# Nanobody designs against a Eubacterium ASCH domain-containing protein

The target is an ASCH domain-containing protein from Eubacterium.

Target sequence: MKAISIHQPWANYVVLGLKQYETRSWHTKIRGRVAIHAAKIKNLEYEEGMALGAIIGTVEITDCFPVELLRNSLSKDEIKRGDFSDGRYAWELKHPVYFEKPILLRGYQGFWNLDDNLLKQIEKQSGAC

Starting nanobody, numbered sequentially rather than by an antibody scheme: QVQLVESVGGLVQPGDSLRLSCAASGPIFRRLTIAWFRQVPGKEREFVSHITSGGRTNYADSVEGRFTISRDSAKRTVYLQMNTLAPEDTAAYYCAAALLVRTSSGFEYFILSWGQGTLVTVSS

Predicted complex (target, then binder):
């Protein structure tokens, strides 16, 4: 299982099922379940209950589209919760899992690998393999 | 998914009290800010009060000293005690589950869910 970083509060939207597309400037062929790492935006002050610097859940990447194919069919809330500018790619997200206990770790750019201890902790909270 | 259910509002006289409740379901209730907003027909929805996951409260100037927000984590419920009600408090009251970020200009509310709204009428 790979992980990817998303800035809060959008990481919470993903794992709670309120954001169905993650947009990036790059296409991905990655499919299947990925861990969502919550990152802070520098110089913002977040409420004490918001998890930061942590894996907060998992979601399934099911497809990847150019945003131009999607944006006219998306809800206003989806558009507000992402960057759907031309030339970007929307990664379709399904079956979100929210973790009761965040798993603290430093994040990285793009997709990265999780060690066996982290994978065991993720499985314990999600039943994901 | 966070689902919110407000209590039934009511028709009251000026000076009366009324208590609203907002029951939340979902796995993340304990980590959310719950806020109350109100809306008079033909006007924009306005902030009333919020309570953070840590129990810190904030009030609009128009209700401070009269309204009290509180949280019962065991019941997954937030209450708005409204005292000394006046005709200008007549509105539809909405609870909201939100993620809260503090900026230099105040608070930003990232709404996850709204309640259905409940009508409070204070007779003139």
């Amino acid at each position: 299982m790979k992980a990817i970083s998303i800035h809060q509060p959008w990481a919470n939207y993903v794992v709670l099922g309120l954001k169905q597309y993650e947009t990036r400037s790059w296409h991905t062929k990655i499919r299947g379940r990925v861990a969502i790492h919550a990152a802070k935006i520098k110089n913002l002050e977040y409420e004490e209950g918001m998890a930061l610097g942590a894996i907060i859940g998992t979601v399934e990447i099911t497809d990847c589209f150019p945003v131009e194919l999607l944006r006219n069919s998306l809800s206003k809330d989806e558009i507000k919760r992402g960057d759907f500018s031309d030339g970007r790619y929307a990664w379709e997200l399904k079956h979100p899992v929210y973790f009761e206990k965040p798993i603290l770790l430093r994040g990285y750019q793009g997709f990265w690998n999780l060690d066996d201890n982290l994978l065991k902790q993720i499985e314990k909270q999600s039943g994901a393999c | 998914q966070v689902q919110l259910v407000e209590s039934v509002g009511g028709l009251v006289q000026p000076g009366d009290s009324l208590r609203l409740s907002c029951a939340a379901s979902g796995p993340i209730f304990r980590r959310l800010t719950i806020a109350w907003f109100r809306q008079v027909p033909g006007k924009e929805r306005e902030f009333v009060s919020h309570i953070t996951s840590g129990g810190r409260t904030n009030y609009a100037d128009s209700v401070e000293g009269r309204f009290t927000i509180s949280r019962d984590s065991a019941k997954r419920t937030v209450y708005l005690q409204m005292n000394t009600l006046a005709p200008e408090d007549t509105a539809a009251y909405y609870c909201a589950a939100a993620l809260l970020v503090r900026t230099s200009s105040g608070f930003e509310y990232f709404i996850l869910s709204w309640g259905q709204g409940t009508l409070v009428t204070v007779s003139s």

All structures and changes in binding described here are computed predictions, not laboratory observations.

## 1. Positions 100 and 110

The first design makes two swaps in the binder's CDR3: L to K at position 100 and F to E at position 110. L100 rests against target E47 and hydrogen-bonds to it through the backbone, while F110 lies on target P9 and Y13.

The pair is expected to reduce affinity, so the starting nanobody remains the baseline. No reliable bound structure emerges. Both swaps put a charge where a nonpolar side chain was packed, and either could be responsible.

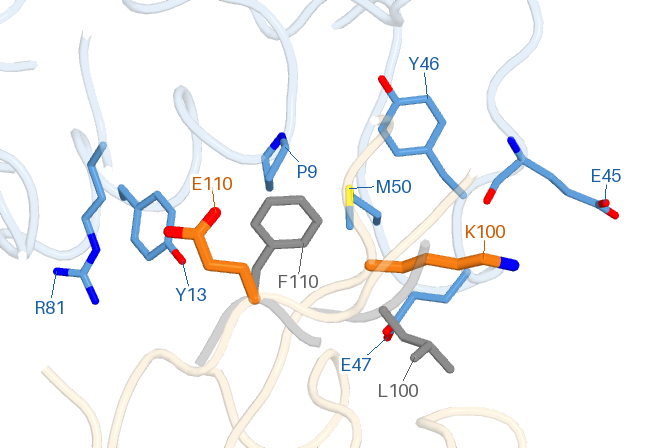
L to K at position 100 and F to E at position 110, overlaid on the baseline pose, with old side chains gray, new ones orange and target residues, including P9, Y13 and E47, blue. Here and below, any dashes link polar atoms that lie close in one sampled model; the text goes by what most predictions agree on, which may be fewer bonds.

## 2. Position 56

This design swaps R to K at position 56 in CDR2, where the arginine forms a salt bridge with target E48.

It is predicted to bind more weakly and is not kept. Its placement on the target is uncertain. Lysine preserves the positive charge, so arginine's longer reach or its flat, hydrogen-bonding guanidinium group may matter here.

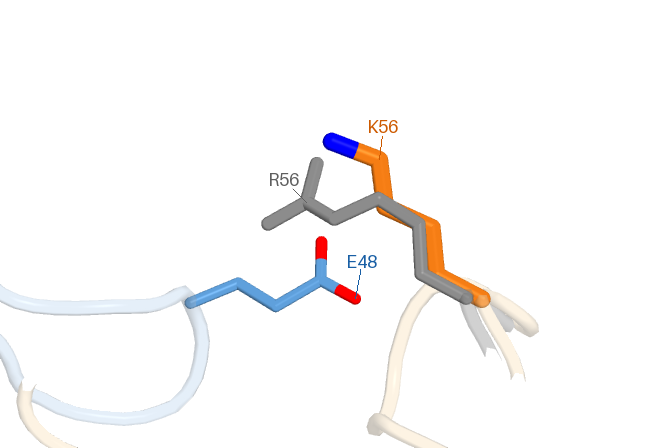
R to K at position 56, beside target E48.

## 3. Position 33

In CDR1, the swap is T to L at position 33. The threonine hydrogen-bonds to target E47.

Leucine is expected to reduce affinity, and the baseline stands. There is no dependable pose to inspect, but a larger side chain with no hydroxyl may sit poorly next to the target's carboxylate.

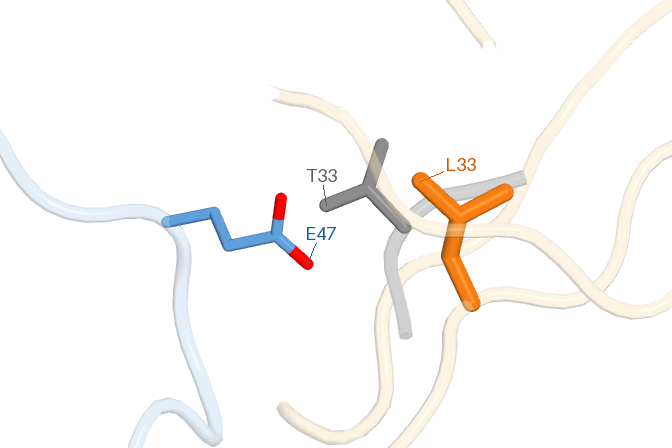
T to L at position 33, beside target E47.

## 4. Positions 33 and 101

Here T to V at position 33 accompanies V to I at position 101. T33 supplies the hydrogen bond to target E47, and V101 nestles against target L44 and Y46.

The design is predicted to bind more weakly, and neither swap is retained. Its contacts cannot be assigned with confidence. Valine has roughly threonine's shape without the hydroxyl, while isoleucine adds a carbon at 101, so lost polarity and added bulk are both possible causes.

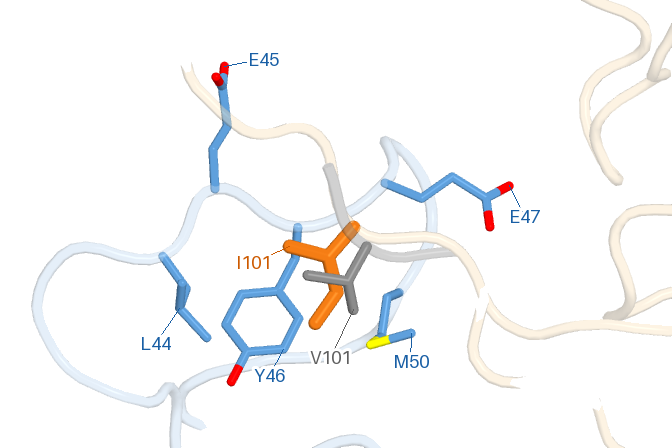
V to I at position 101, among target L44, Y46 and M50.

## 5. Positions 53 and 102

The swaps are S to H at position 53 in CDR2 and R to Y at position 102 in CDR3. S53 only grazes target E47, E48 and G49. R102 lies along target E45, with both a backbone hydrogen bond and a salt bridge to it.

Together they are expected to reduce affinity, leaving the baseline in place. The bound arrangement is unresolved. Removing a positive charge beside this acidic target loop is a plausible cost, although the larger histidine could also contribute.

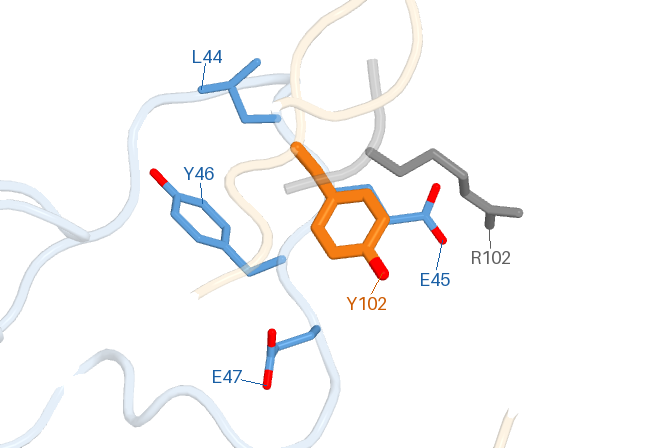
R to Y at position 102, overlaid on the baseline pose near target L44, E45, Y46 and E47.

## 6. Positions 101 and 102

This design changes neighboring residues, V to L at position 101 and R to H at position 102. The valine contacts target L44 and Y46, and the arginine engages both the backbone and the charge of target E45.

Weaker binding is predicted, and the swaps are dropped. With no trustworthy pose, the reason is tentative: leucine needs more room than valine, and the mostly neutral histidine is a poor substitute in a salt bridge.

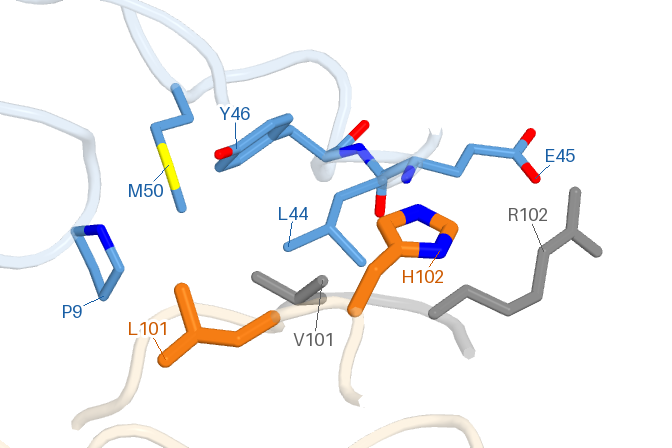
V to L at position 101 and R to H at position 102, overlaid on the baseline pose near target L44, E45 and Y46.

## 7. Positions 99 and 101

CDR3 receives L to F at position 99 and V to A at position 101. L99 sits against target P9, N12 and M50, and V101 against target L44 and Y46.

This design is predicted to bind more tightly and becomes the baseline. F99 keeps the leucine's partners and also reaches the target's helical residues Y13 and L16, while A101 keeps only target Y46. The ring probably covers this largely nonpolar surface more fully, and alanine may give it room to settle, but neither swap is tested alone.

The pose also shifts. Binder R31 gains a salt bridge with target E100, and binder R56 and R102 form salt bridges with target E47. Binder P27 and I28 no longer lie against target Y98, and binder T33 loses its hydrogen bond to target E47, so that bond appears dispensable in this pose.

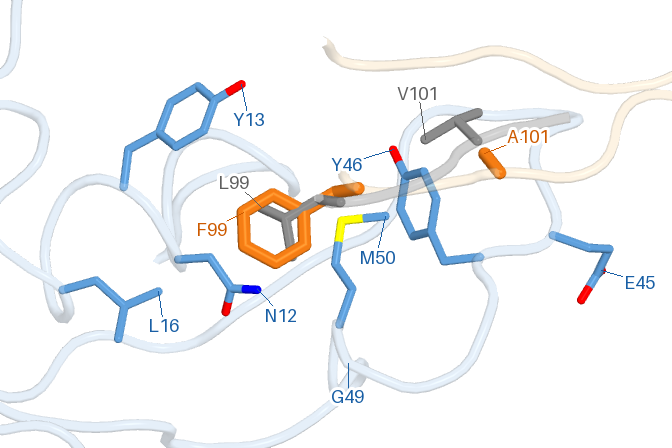
L to F at position 99 and V to A at position 101, with target N12, Y13, L16, Y46 and M50.

## 8. Positions 28 and 102

The swaps are I to D at position 28 in CDR1 and R to T at position 102. I28 leans on target L16. R102 lies along target E45, pairs with its backbone and forms a salt bridge with target E47.

The combination is expected to reduce affinity, so design 7 stays the baseline. D28 hardly reaches target L16, and T102 offers target E47 a hydrogen bond in place of the salt bridge, without the contacts to E45. Losses at both the nonpolar patch and the acidic loop may contribute.

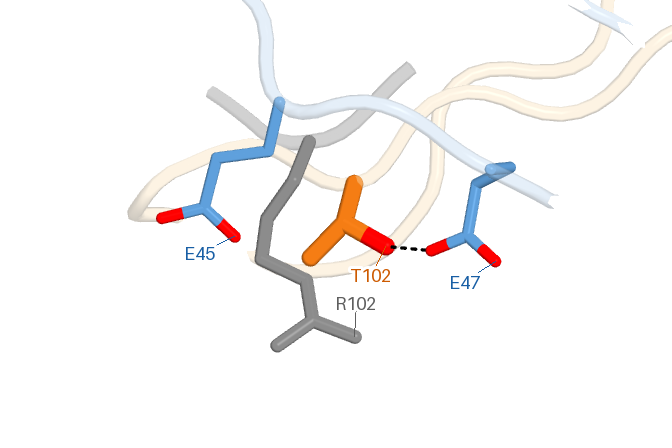
R to T at position 102, beside target E45 and E47.

## 9. Positions 31 and 99

This design pairs R to K at position 31 with F to I at position 99. R31 rests on and hydrogen-bonds to target Y98, and forms a salt bridge with target E100. Binder F99 spans target P9, N12, Y13, L16 and M50.

It is predicted to bind much more weakly and is set aside. No convincing complex is found. The branched isoleucine probably cannot cover what the ring does, though the lysine's share of the loss is unknown.

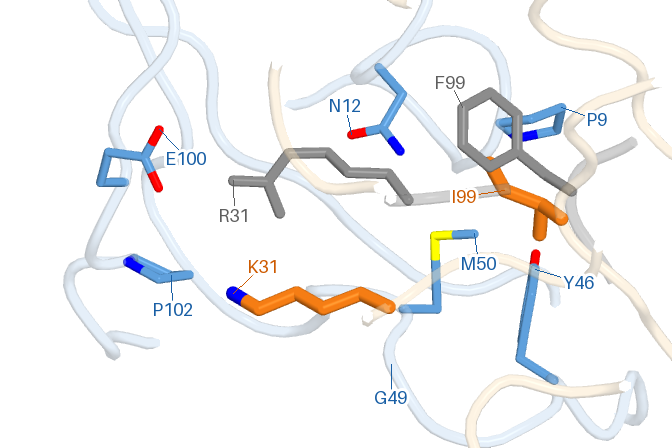
R to K at position 31 and F to I at position 99, with target P9, N12, M50 and E100.

## 10. Positions 56 and 101

Here the swaps are R to K at position 56 and A to F at position 101. R56 makes salt bridges with target E47 and E48, and A101 touches target Y46.

A large reduction in affinity is expected, and the baseline is unchanged. The pose is uncertain. The lysine was already unfavorable in design 2, and a ring at 101 may add crowding against the target loop, consistent with the larger side chains in designs 4 and 6.

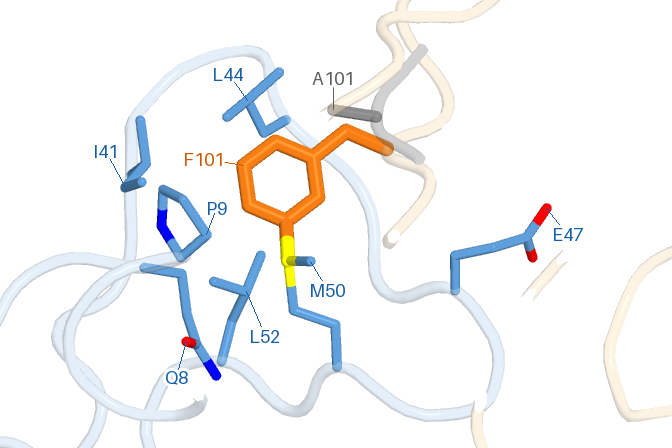
A to F at position 101, among target P9, L44, E47 and M50.

## 11. Positions 56 and 99

R to K at position 56 now comes with F to P at position 99. The arginine pairs with target E47 and E48, while the phenylalanine covers target M50 and the helical surface from P9 to L16.

The design is predicted to bind far more weakly and is discarded. It cannot be placed reliably on the target. Proline removes the aromatic surface and restricts the backbone, which could distort CDR3 on top of any cost from the lysine.

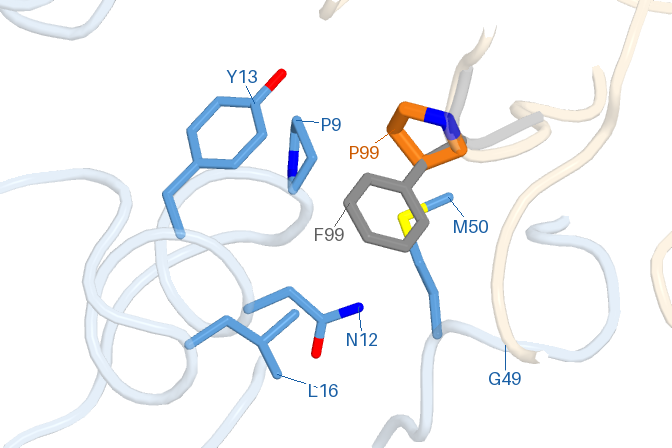
F to P at position 99, overlaid on the baseline pose near target P9, N12, Y13, L16 and M50.

## 12. Positions 54 and 56

Both swaps fall in CDR2: G to Y at position 54 and R to H at position 56. G54 has a backbone hydrogen bond to target E48, and R56 has its salt bridges to target E47 and E48.

They are expected to reduce affinity, and design 7 remains the baseline. The new contacts are unclear. Tyrosine may not tolerate the backbone shape that glycine allows, and histidine gives up reach and most of the positive charge.

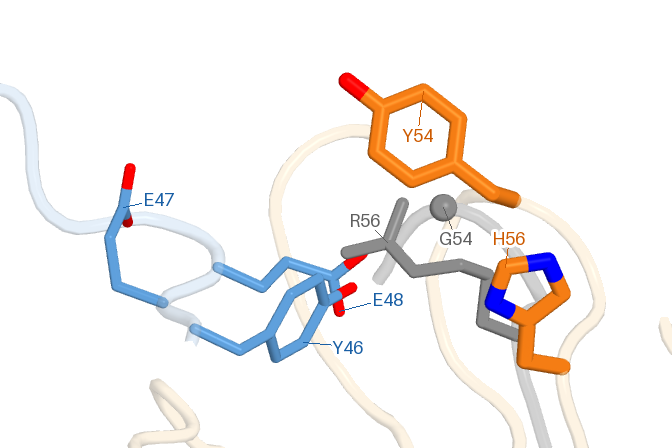
G to Y at position 54 and R to H at position 56, near target Y46, E47 and E48.

## 13. Positions 30 and 31

CDR1 receives R to N at position 30 and R to L at position 31. Both arginines form salt bridges with target E100, and R31 also lies against target Y98 and hydrogen-bonds to it.

The pair is expected to enhance affinity and is carried forward as the baseline. N30 has no consistent partner, while L31 settles against target L16, G49 and Y98. Nonpolar packing may be worth more here than the salt bridges, which often contribute little when exposed to water. The separate effects of the swaps are unknown.

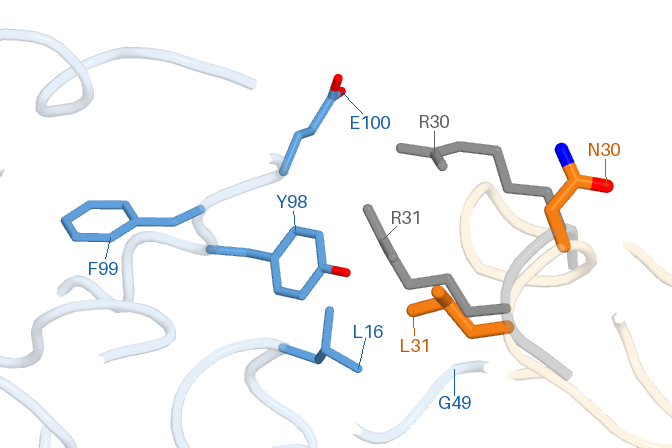
R to N at position 30 and R to L at position 31, with target L16, G49, Y98 and E100.

## 14. Position 108

The only swap is E to L at position 108 in CDR3, where the glutamate just brushes target L44.

The design is predicted to bind more tightly and takes over as the baseline. L108 now packs against target L44. The gain belongs to this swap, probably because a leucine can bury nonpolar surface that a carboxylate matches poorly.

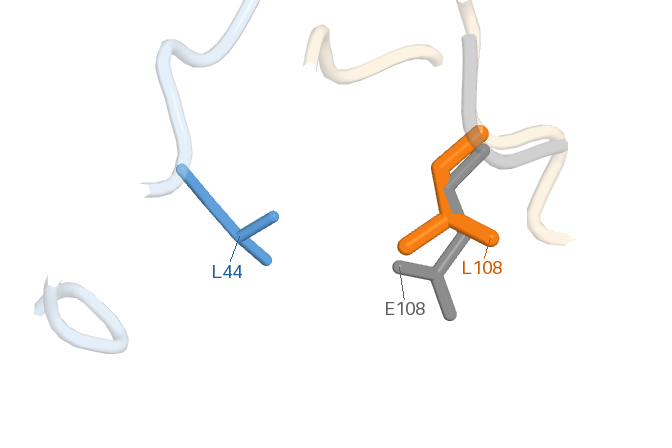
E to L at position 108, beside target L44.

## 15. Position 99

This design swaps F to K at position 99. In the current baseline, the ring contacts target P9, N12, Y13 and M50.

Lysine is expected to reduce affinity sharply, so phenylalanine stays. No well-defined pose results. The likely cost is losing the ring's packing while bringing a charge into a site with no acidic partner among those contacts.

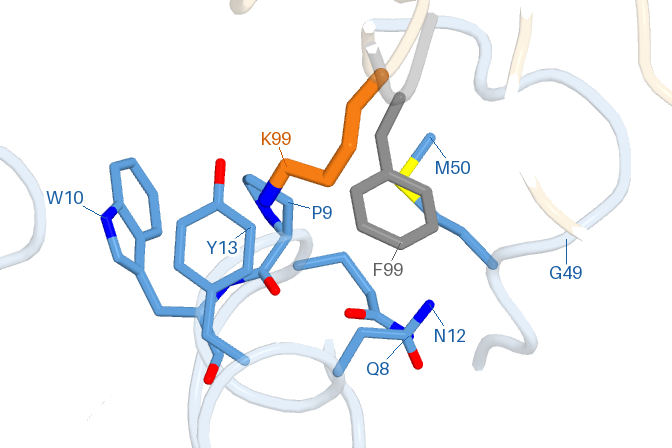
F to K at position 99, overlaid on the baseline pose near target P9, N12, Y13 and M50.

## 16. Position 99

The swap is F to I at position 99, again replacing the ring that lies on target P9, N12, Y13 and M50.

Much weaker binding is predicted, and the baseline holds. Although the complex is too uncertain to read, this design isolates a swap from design 9. Being nonpolar is apparently insufficient, and the ring's size or flat shape seems to matter.

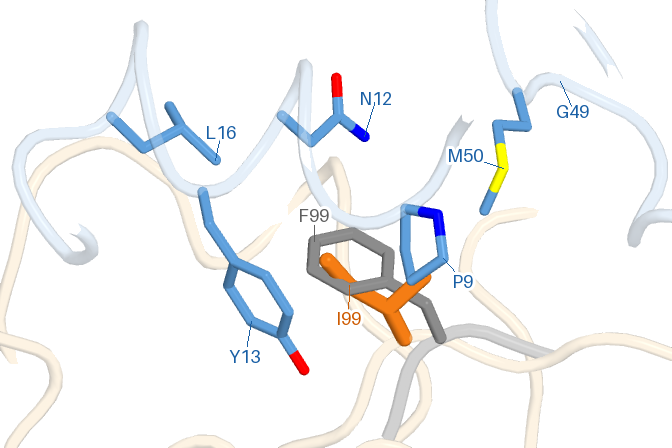
F to I at position 99, among target P9, N12, Y13, L16 and M50.

## 17. Positions 110 and 112

Here F to D at position 110 joins L to I at position 112. F110 rests on target P9. L112 contacts target Y13 and L18 and has a backbone hydrogen bond to target R81.

This design is predicted to bind far more weakly and is not adopted. Its binding mode is undetermined. As in design 1, an acid at 110 may suit the nonpolar surface poorly, and isoleucine's different branching could also disturb the fit at 112.

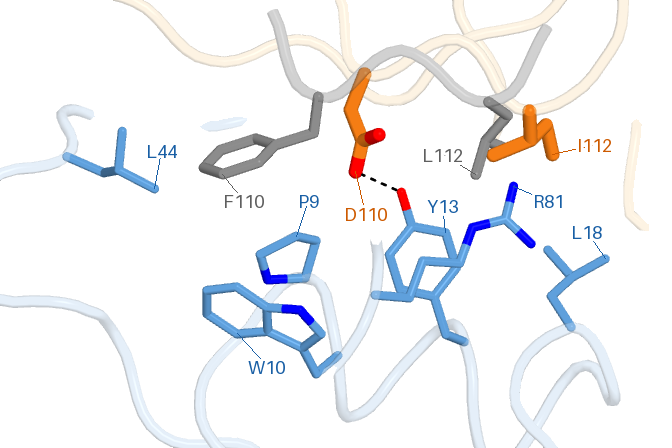
F to D at position 110 and L to I at position 112, with target P9, Y13, L18 and R81.

## 18. Position 56

The swap is R to Y at position 56. In this baseline, the arginine makes only glancing contact with target E47 and E48.

Tyrosine is expected to reduce affinity, so arginine is retained. Y56 merely skims target E48, and such slight contacts do not explain the result. Longer-range attraction between arginine and the acidic loop is one possibility, though design 2 suggests that charge is not the whole story.

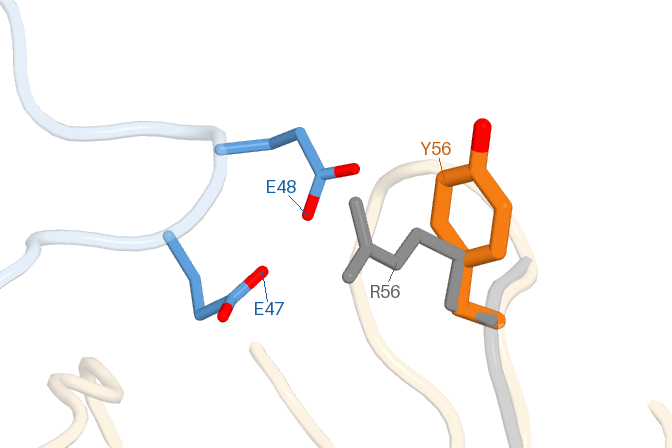
R to Y at position 56, near target E47 and E48.

## The resulting nanobody

Design 14 is the best overall and is predicted to bind much more tightly than the start, with a confidently modelled interface. It carries R to N at position 30, R to L at position 31, L to F at position 99, V to A at position 101 and E to L at position 108.

Final sequence: QVQLVESVGGLVQPGDSLRLSCAASGPIFNLLTIAWFRQVPGKEREFVSHITSGGRTNYADSVEGRFTISRDSAKRTVYLQMNTLAPEDTAAYYCAAAFLARTSSGFLYFILSWGQGTLVTVSS

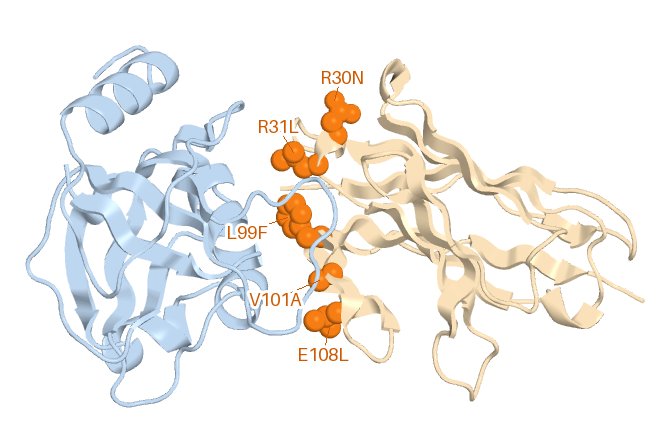
The whole final complex, with the target pale blue, the binder pale orange and the side chains that differ from the start as orange spheres.

## What this target wants from a binder

The predictions favor a largely nonpolar interface led by CDR3. The clearest preference is for phenylalanine at binder position 99, against target P9, N12, Y13 and M50. Leucine at 108 suits target L44, while binder F110 and L112 cover target P9, Y13 and L18. In CDR1, I28 and L31 extend the packing to target L16 and Y98. A small residue appears best at 101, although every swap there comes with another.

Along the target's acidic loop, the favored design pairs the backbones of binder L100 and R102 with target E47 and E45, respectively. It keeps arginine at 102 for a salt bridge to target E47. Arginine at 56 and threonine at 33 are also preferred to the replacements tried, though the final contacts do not show why.

The predictions argue most firmly against lysine or isoleucine at 99. With less certainty, because the swaps are paired, they also disfavor proline at 99, acids at 28 and 110, lysine at 100, extra bulk at 101 and loss of the arginine at 102.